Q: A lone tryptophan sits at this site on the target, a small CPxCG-related zinc finger protein.

The target sequence is: MTTCAECGDDFDVSDAREEYRAEWGAAGEEGEYDELYEGGLCGSCALSQTESNLNLGRALMMVNGDEDYDQEHVDRYL

The starting minibinder, 86 residues long, is: PTMLQMKVMQALRILLKLQKNPKVSDENRKKLRELEAKFGRLFKLAAMPSEKTKAKFVKTLKSLLEIAESVDDKMLIKDTEKLINN

Here is the predicted structure of the unmutated complex.
Amino acid sequence: MTTCAECGDDFDVSDAREEYRAEWGAAGEEGEYDELYEGGLCGSCALSQTESNLNLGRALMMVNGDEDYDQEHVDRYL
Amino acid sequence: PTMLQMKVMQALRILLKLQKNPKVSDENRKKLRELEAKFGRLFKLAAMPSEKTKAKFVKTLKSLLEIAESVDDKMLIKDTEKLINN
């Protein structure tokens, strides 16, 4: 059992890895959760963090001028 | 932004163009979504660049290059290779 750095809940790293891989793993890279989050975040927090990173990528595209600009989105994630 | 952060933004420009390309397979659309999240994280890390962050950026760019190659987009292949080699 490990304590999640974000929410403080005890979690099983093996369970977190499987929960994360169910959503994120299409790129075919082994150990994506392990590389990014192992030992630090439960599955729920790891998924939330990856979603936040996705939304940051979208915000950067808006700042680049490559996507329609949404000020609320940019303010939230950038 | 740092120089590395500017390169991450250039990579996201390439990624978006691939996302809009109708030839990209459904499997590769899922990969593009994963890469978008990876570049978002890399932008945060690149605020304090390190050799580890640069290596991860290059690895992520190589994944993007494979997708550009899958649709034979010569301009995006060239642009992605430029980022890898600089």

How do they meet?

A: The binder's second helix lies against that tryptophan, target Trp24, and the target helix around Leu54. Its first helix covers the target from Gly57 to Glu67. All structures here are computed models, and every binding outcome is a prediction drawn from them, not a measurement. Each candidate is compared with the parent, the best design so far.

Q: Binder Arg41 rests on target Leu36 and Asn53. What's the likely effect of changing arginine 41 to serine?

A: Likely a large loss in binding, with no reliable placement on the target. Serine is probably too short to cover the same surface.

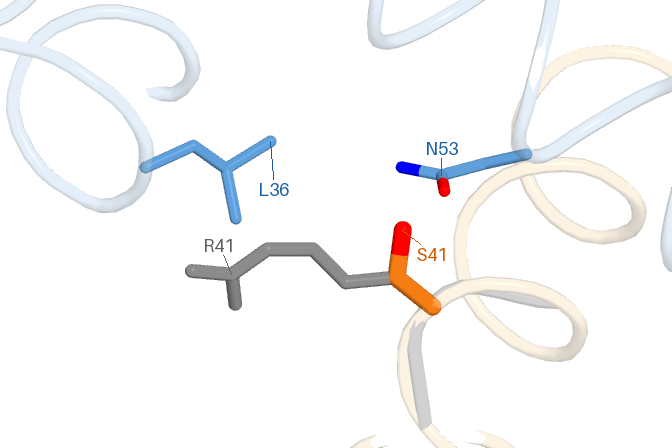
Arginine 41 (gray) to serine (orange), overlaid on the parent's pose, with target Leu36 and Asn53 in blue. Dashes in these pictures mark polar contacts in a single prediction; a bond that most other predictions lack is treated as absent in the text.

Q: Binder Leu12 touches target Gly57, Leu60 and Met61, while binder Ala37 meets target Asn53 and Leu54. Does changing leucine 12 to glutamine and alanine 37 to tryptophan impair binding?

A: Yes, predicted binding is severely impaired, and the pose is uncertain. Polarity on a greasy patch or bulk in a tight space could be responsible.

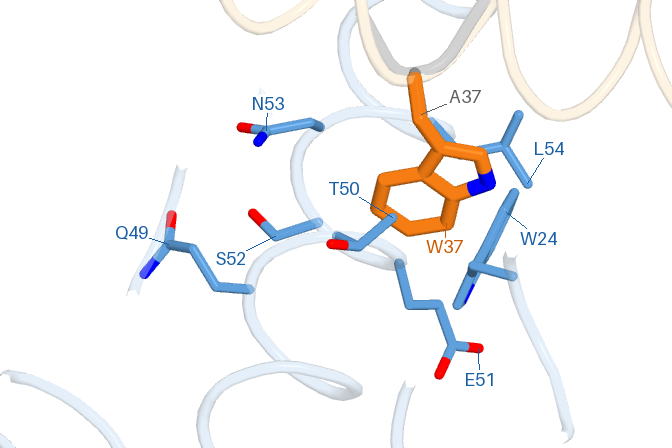
Alanine 37 to tryptophan, overlaid on the parent's pose near target Trp24, Asn53 and Leu54.

Q: Binder Met9 touches target Asn64 and hydrogen-bonds to it through the backbone. Imagine changing methionine 9 to valine along with leucine 12 to glutamate. How would affinity compare?

A: Lower predicted affinity than the parent, without a dependable pose. Burying a charge against target Leu60 and Met61 may be costly, though valine could contribute.

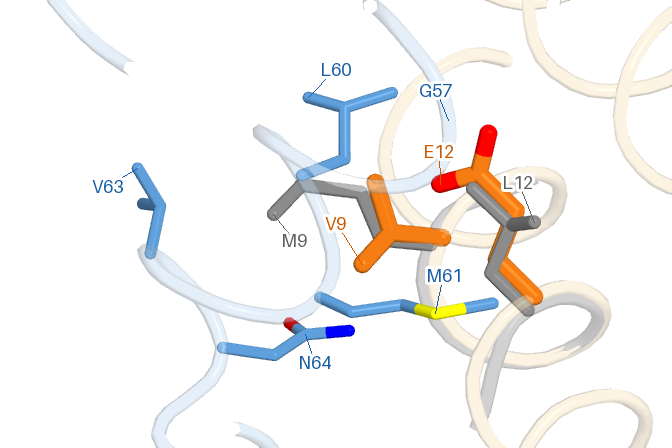
Methionine 9 to valine and leucine 12 to glutamate, overlaid on the parent's pose near target Leu60, Met61 and Asn64.

Q: Binder Lys31 touches target Ala26 and Ala27. Binder Glu36 lies over target Leu54, Gly57 and Met61, bonding to Arg58's backbone and pairing with its charge. What's the likely effect of lysine 31 to tyrosine with glutamate 36 to glutamine?

A: Likely a large gain, and this becomes the parent. Tyr31 touches target Ala26 and Glu29 and hydrogen-bonds to Ala27's backbone. Gln36 keeps the packing but trades the Arg58 links for a hydrogen bond to target Leu54's backbone. Binder Met9 also gains target Leu60 and Val63. A neutral amide may suit this nonpolar patch better than a charge, but this candidate cannot separate the changes.

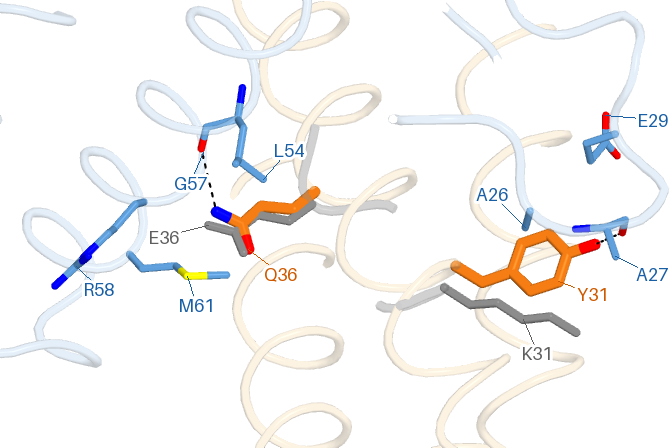
Lysine 31 to tyrosine and glutamate 36 to glutamine, with target Ala26, Ala27, Glu29, Leu54 and Arg58.

Q: Binder Lys20 only grazes target Asp66. Does lysine 20 to tyrosine, with glutamine 36 to serine at that Leu54 contact, impair binding?

A: Yes, the predicted loss is large, and no clear pose emerges. Serine probably lacks glutamine's reach, although the tyrosine may also matter.

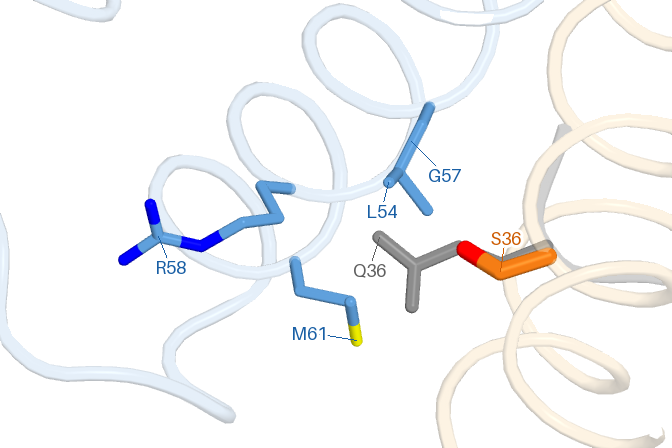
Glutamine 36 to serine, with target Leu54, Gly57, Arg58 and Met61.

Q: In this parent, binder Arg41 also hydrogen-bonds to target Leu36's backbone. Imagine arginine 41 to tryptophan together with glutamine 36 to phenylalanine. How would affinity compare?

A: Much lower in the prediction, and the binder shifts. Phe36 meets target Leu60 and Leu78, while Trp41 finds no lasting partner. Binder Met9 loses target Val63 and its bond to Asn64, and binder Leu12 leaves target Gly57. One or both rings may not fit the original arrangement.

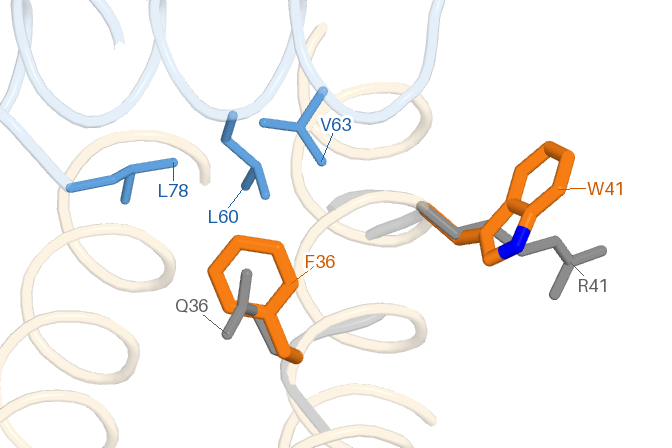
Glutamine 36 to phenylalanine and arginine 41 to tryptophan, with the parent overlaid on the new pose near target Leu60, Val63 and Leu78.

Q: Binder Arg13 forms a salt bridge with target Asp66 and bonds to Asn64's backbone. What's the likely effect of arginine 13 to tyrosine plus leucine 12 to glutamine next door?

A: Likely a steep loss, with no trustworthy pose. Removing a charge pair and a hydrophobic contact together plausibly loosens the first helix's hold.

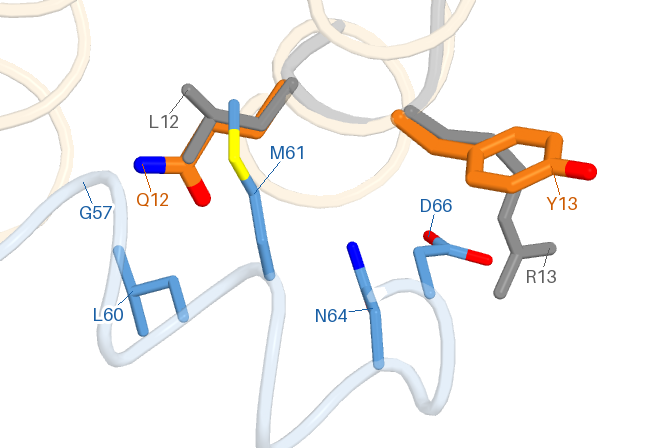
Leucine 12 to glutamine and arginine 13 to tyrosine, overlaid on the parent's pose near target Leu60, Met61, Asn64 and Asp66.

Q: Binder Gln19 just brushes target Met61. Does glutamine 19 to tryptophan impair binding?

A: Yes, modelled binding falls sharply. Trp19 makes no consistent contact with the target, and the contacts don't explain so large a drop.

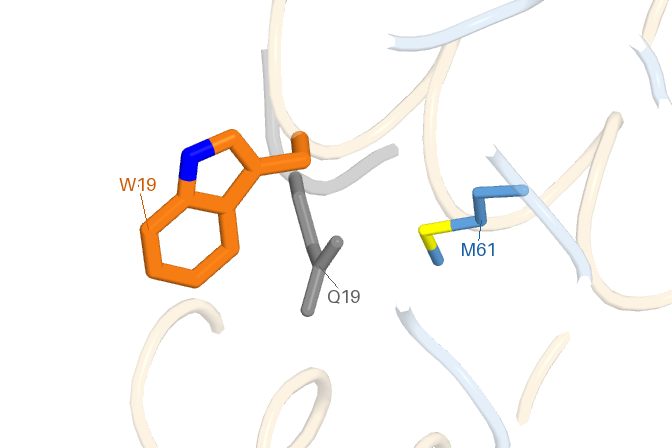
Glutamine 19 to tryptophan, with target Met61.

Q: Binder Met9 now lies against target Leu60, Val63 and Asn64. Imagine a candidate differing only by methionine 9 to serine. How would affinity compare?

A: Lower computed affinity. Ser9 keeps the backbone bond to Asn64 but loses the packing, and a new salt bridge from binder Arg33 to target Glu51 doesn't compensate. Methionine's long nonpolar chain appears useful here.

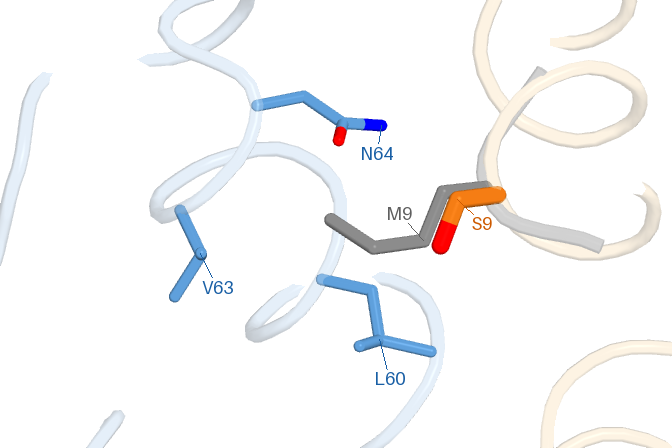
Methionine 9 to serine, with target Leu60, Val63 and Asn64.

Q: Binder Arg33 leans on target Trp24 and Leu54. What's the likely effect of arginine 33 to asparagine with glutamine 36 to isoleucine?

A: Likely a large loss, leaving the binder's position unresolved. Asparagine may be too short to span those residues, and isoleucine's side chain cannot hydrogen-bond to target Leu54. Either could account for it.

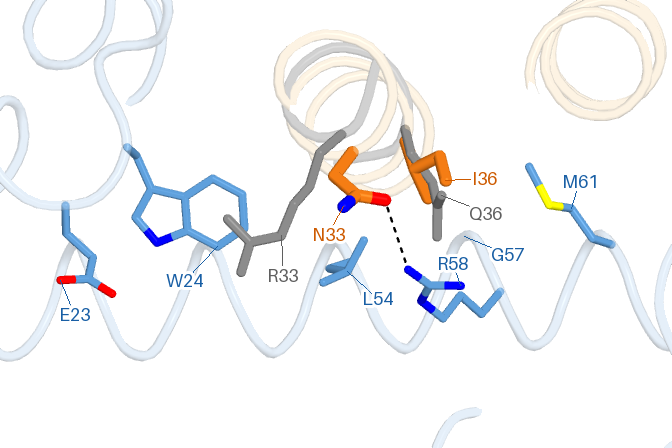
Arginine 33 to asparagine and glutamine 36 to isoleucine, with target Trp24, Leu54, Gly57 and Met61.

Q: Binder Arg13 still pairs with target Asp66, and binder Ala37 sits against target Asn53 and Leu54. Does arginine 13 to leucine with alanine 37 to glutamine impair binding?

A: Yes, binding is expected to suffer greatly, and no convincing pose appears. The missing salt bridge and crowding against the target helix are both plausible causes.

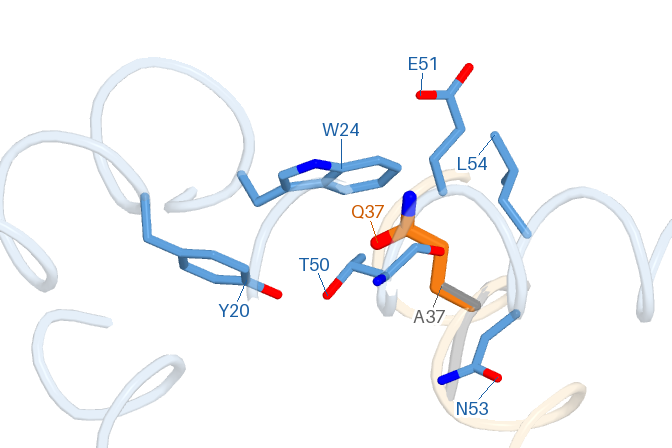
Alanine 37 to glutamine, overlaid on the parent's pose near target Trp24, Thr50, Asn53 and Leu54.

Q: Binder Lys82, on the fourth helix, has no regular target partner. Imagine only lysine 82 to glutamate. How would affinity compare?

A: Predicted affinity is roughly unchanged, so the parent stays. Glu82 also lacks a partner, probably explaining why reversing the charge is tolerated. Binder Glu34 loses its packing against target Gly25 at no evident cost.

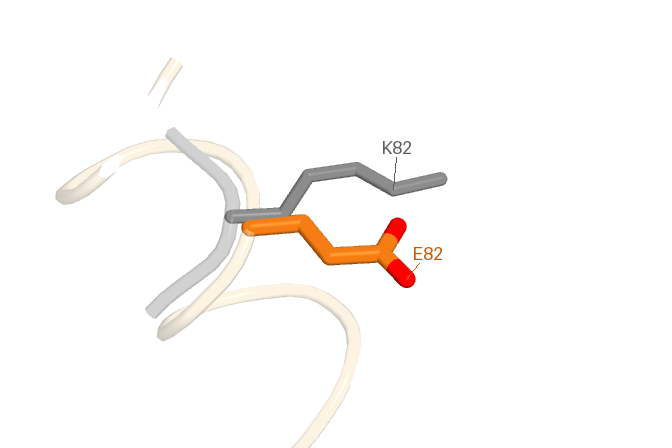
Lysine 82 to glutamate, with no target residue close enough to draw.

Q: Binder Leu16 touches target Met61, Asp66 and Glu67. What's the likely effect of leucine 16 to glutamine?

A: Likely a gain in binding, and the change is carried forward. Gln16 keeps those contacts and adds hydrogen bonds to target Glu67 and the backbone of Asp66. An amide seems to suit the place where the target's helix gives way to an acidic loop.

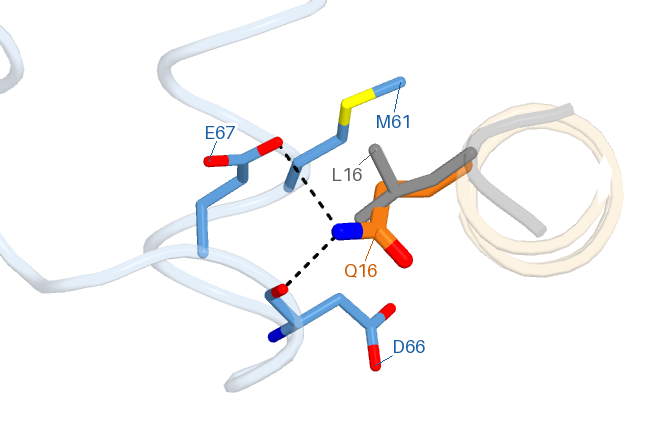
Leucine 16 to glutamine, with target Met61, Asp66 and Glu67.

Q: Binder Phe43 rests on target Leu60, and binder Arg41 still holds target Leu36 and Asn53. Does arginine 41 to proline with phenylalanine 43 to tyrosine impair binding?

A: Yes, predicted binding weakens. Tyr43 keeps Leu60 and Pro41 keeps Asn53, but the links to target Leu36 disappear, and binder Leu12 loses target Gly57. Proline may also strain the helix, though its effect isn't isolated.

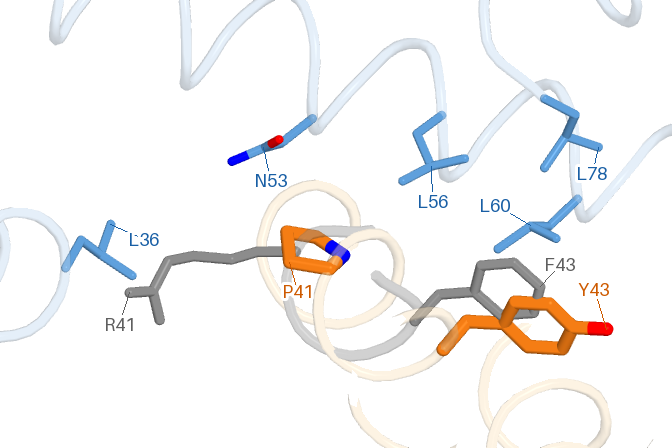
Arginine 41 to proline and phenylalanine 43 to tyrosine, with target Leu36, Asn53 and Leu60.

Q: Imagine arginine 41 to proline paired instead with glutamine 36 to isoleucine, replacing the residue bonded to target Leu54. How would affinity compare?

A: Far lower predicted affinity than the parent, with no settled pose. Neither new side chain can hydrogen-bond to the target's backbone, which may leave the second helix poorly anchored.

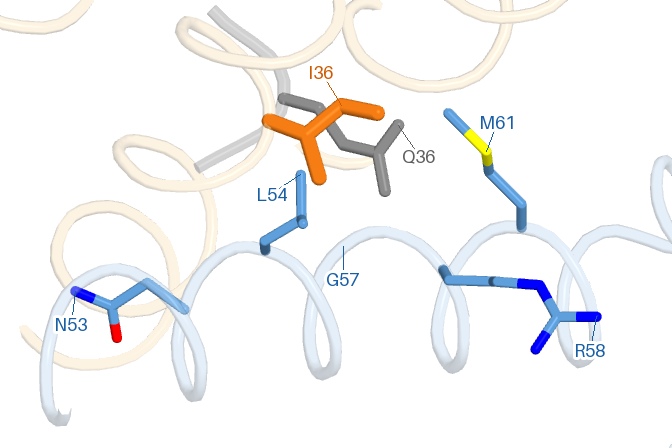
Glutamine 36 to isoleucine, overlaid on the parent's pose near target Leu54, Gly57 and Met61.

Q: Binder Tyr31 currently touches target Ala26 and Glu29, hydrogen-bonding to the latter. What's the likely effect of returning tyrosine 31 to lysine?

A: Likely no real change, so the parent keeps tyrosine. Lys31 touches target Ala27, and binder Glu34 loses its bond to target Ala26's backbone. This suggests that Gln36 supplies most of the gain from their earlier joint change.

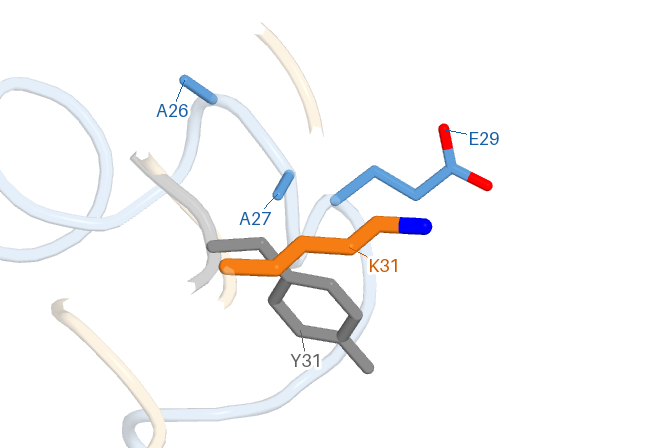
Tyrosine 31 to lysine, with target Ala26, Ala27 and Glu29.

Q: Binder Glu34 touches target Trp24, bonds to the backbones of Gly25 and Ala26, and sits near Glu32. Does glutamate 34 to methionine impair binding?

A: No, it improves predicted binding, and the change is kept. Met34 gives up those hydrogen bonds and nestles against target Tyr20, Trp24 and Glu32. It probably helps by fitting a flexible nonpolar chain against the aromatic rings while removing repulsion from Glu32.

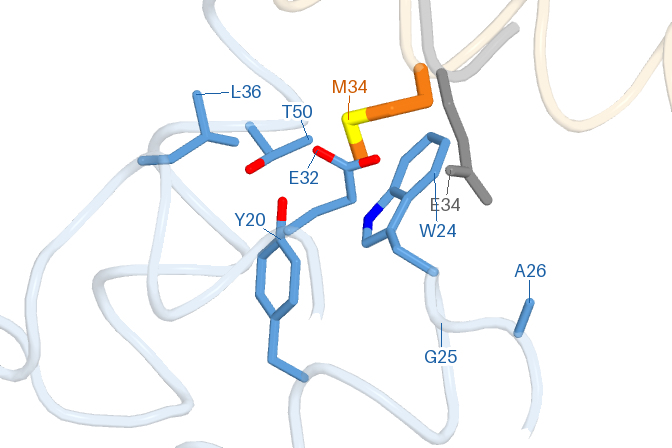
Glutamate 34 to methionine, with target Tyr20, Trp24 and Glu32.

Q: Which candidate is best overall?

A: That last one, which is predicted to bind far better than the start. It carries Gln16, Tyr31, Met34 and Gln36, and its interface is modelled with confidence.

Its sequence is: PTMLQMKVMQALRILQKLQKNPKVSDENRKYLRMLQAKFGRLFKLAAMPSEKTKAKFVKTLKSLLEIAESVDDKMLIKDTEKLINN

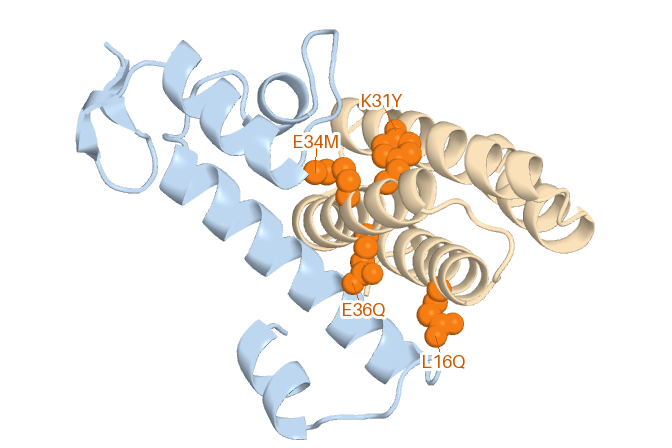
The final complex, with the target pale blue, the binder pale orange and side chains differing from the start as orange spheres.

Q: What does this target want from a binder?

A: On the binder's first helix, the predictions favor nonpolar Met9 and Leu12 around target Leu60, followed by positive Arg13 and hydrogen-bonding Gln16 at the target's Asp66 and Glu67 loop.

On the second helix, they favor hydrophobic Met34 against target Tyr20 and Trp24, neutral Gln36 bonded to target Leu54's backbone, and long Arg41 reaching target Leu36. Long Arg33 and small Ala37 look worth keeping, though that evidence comes from paired changes. Binder Phe43 and Lys44 add packing, and binder Lys38 and Lys59 pair with target glutamates, but no candidate isolates their value. Binder position 31 accepts lysine or tyrosine, and position 82 either charge.

The predictions argue against serine at binder position 9 or 41 and tryptophan at 19. Less directly, they discourage acids at 34 and 36, polar residues at 12, bulk at 37, proline at 41, and serine, isoleucine or phenylalanine in place of Gln36.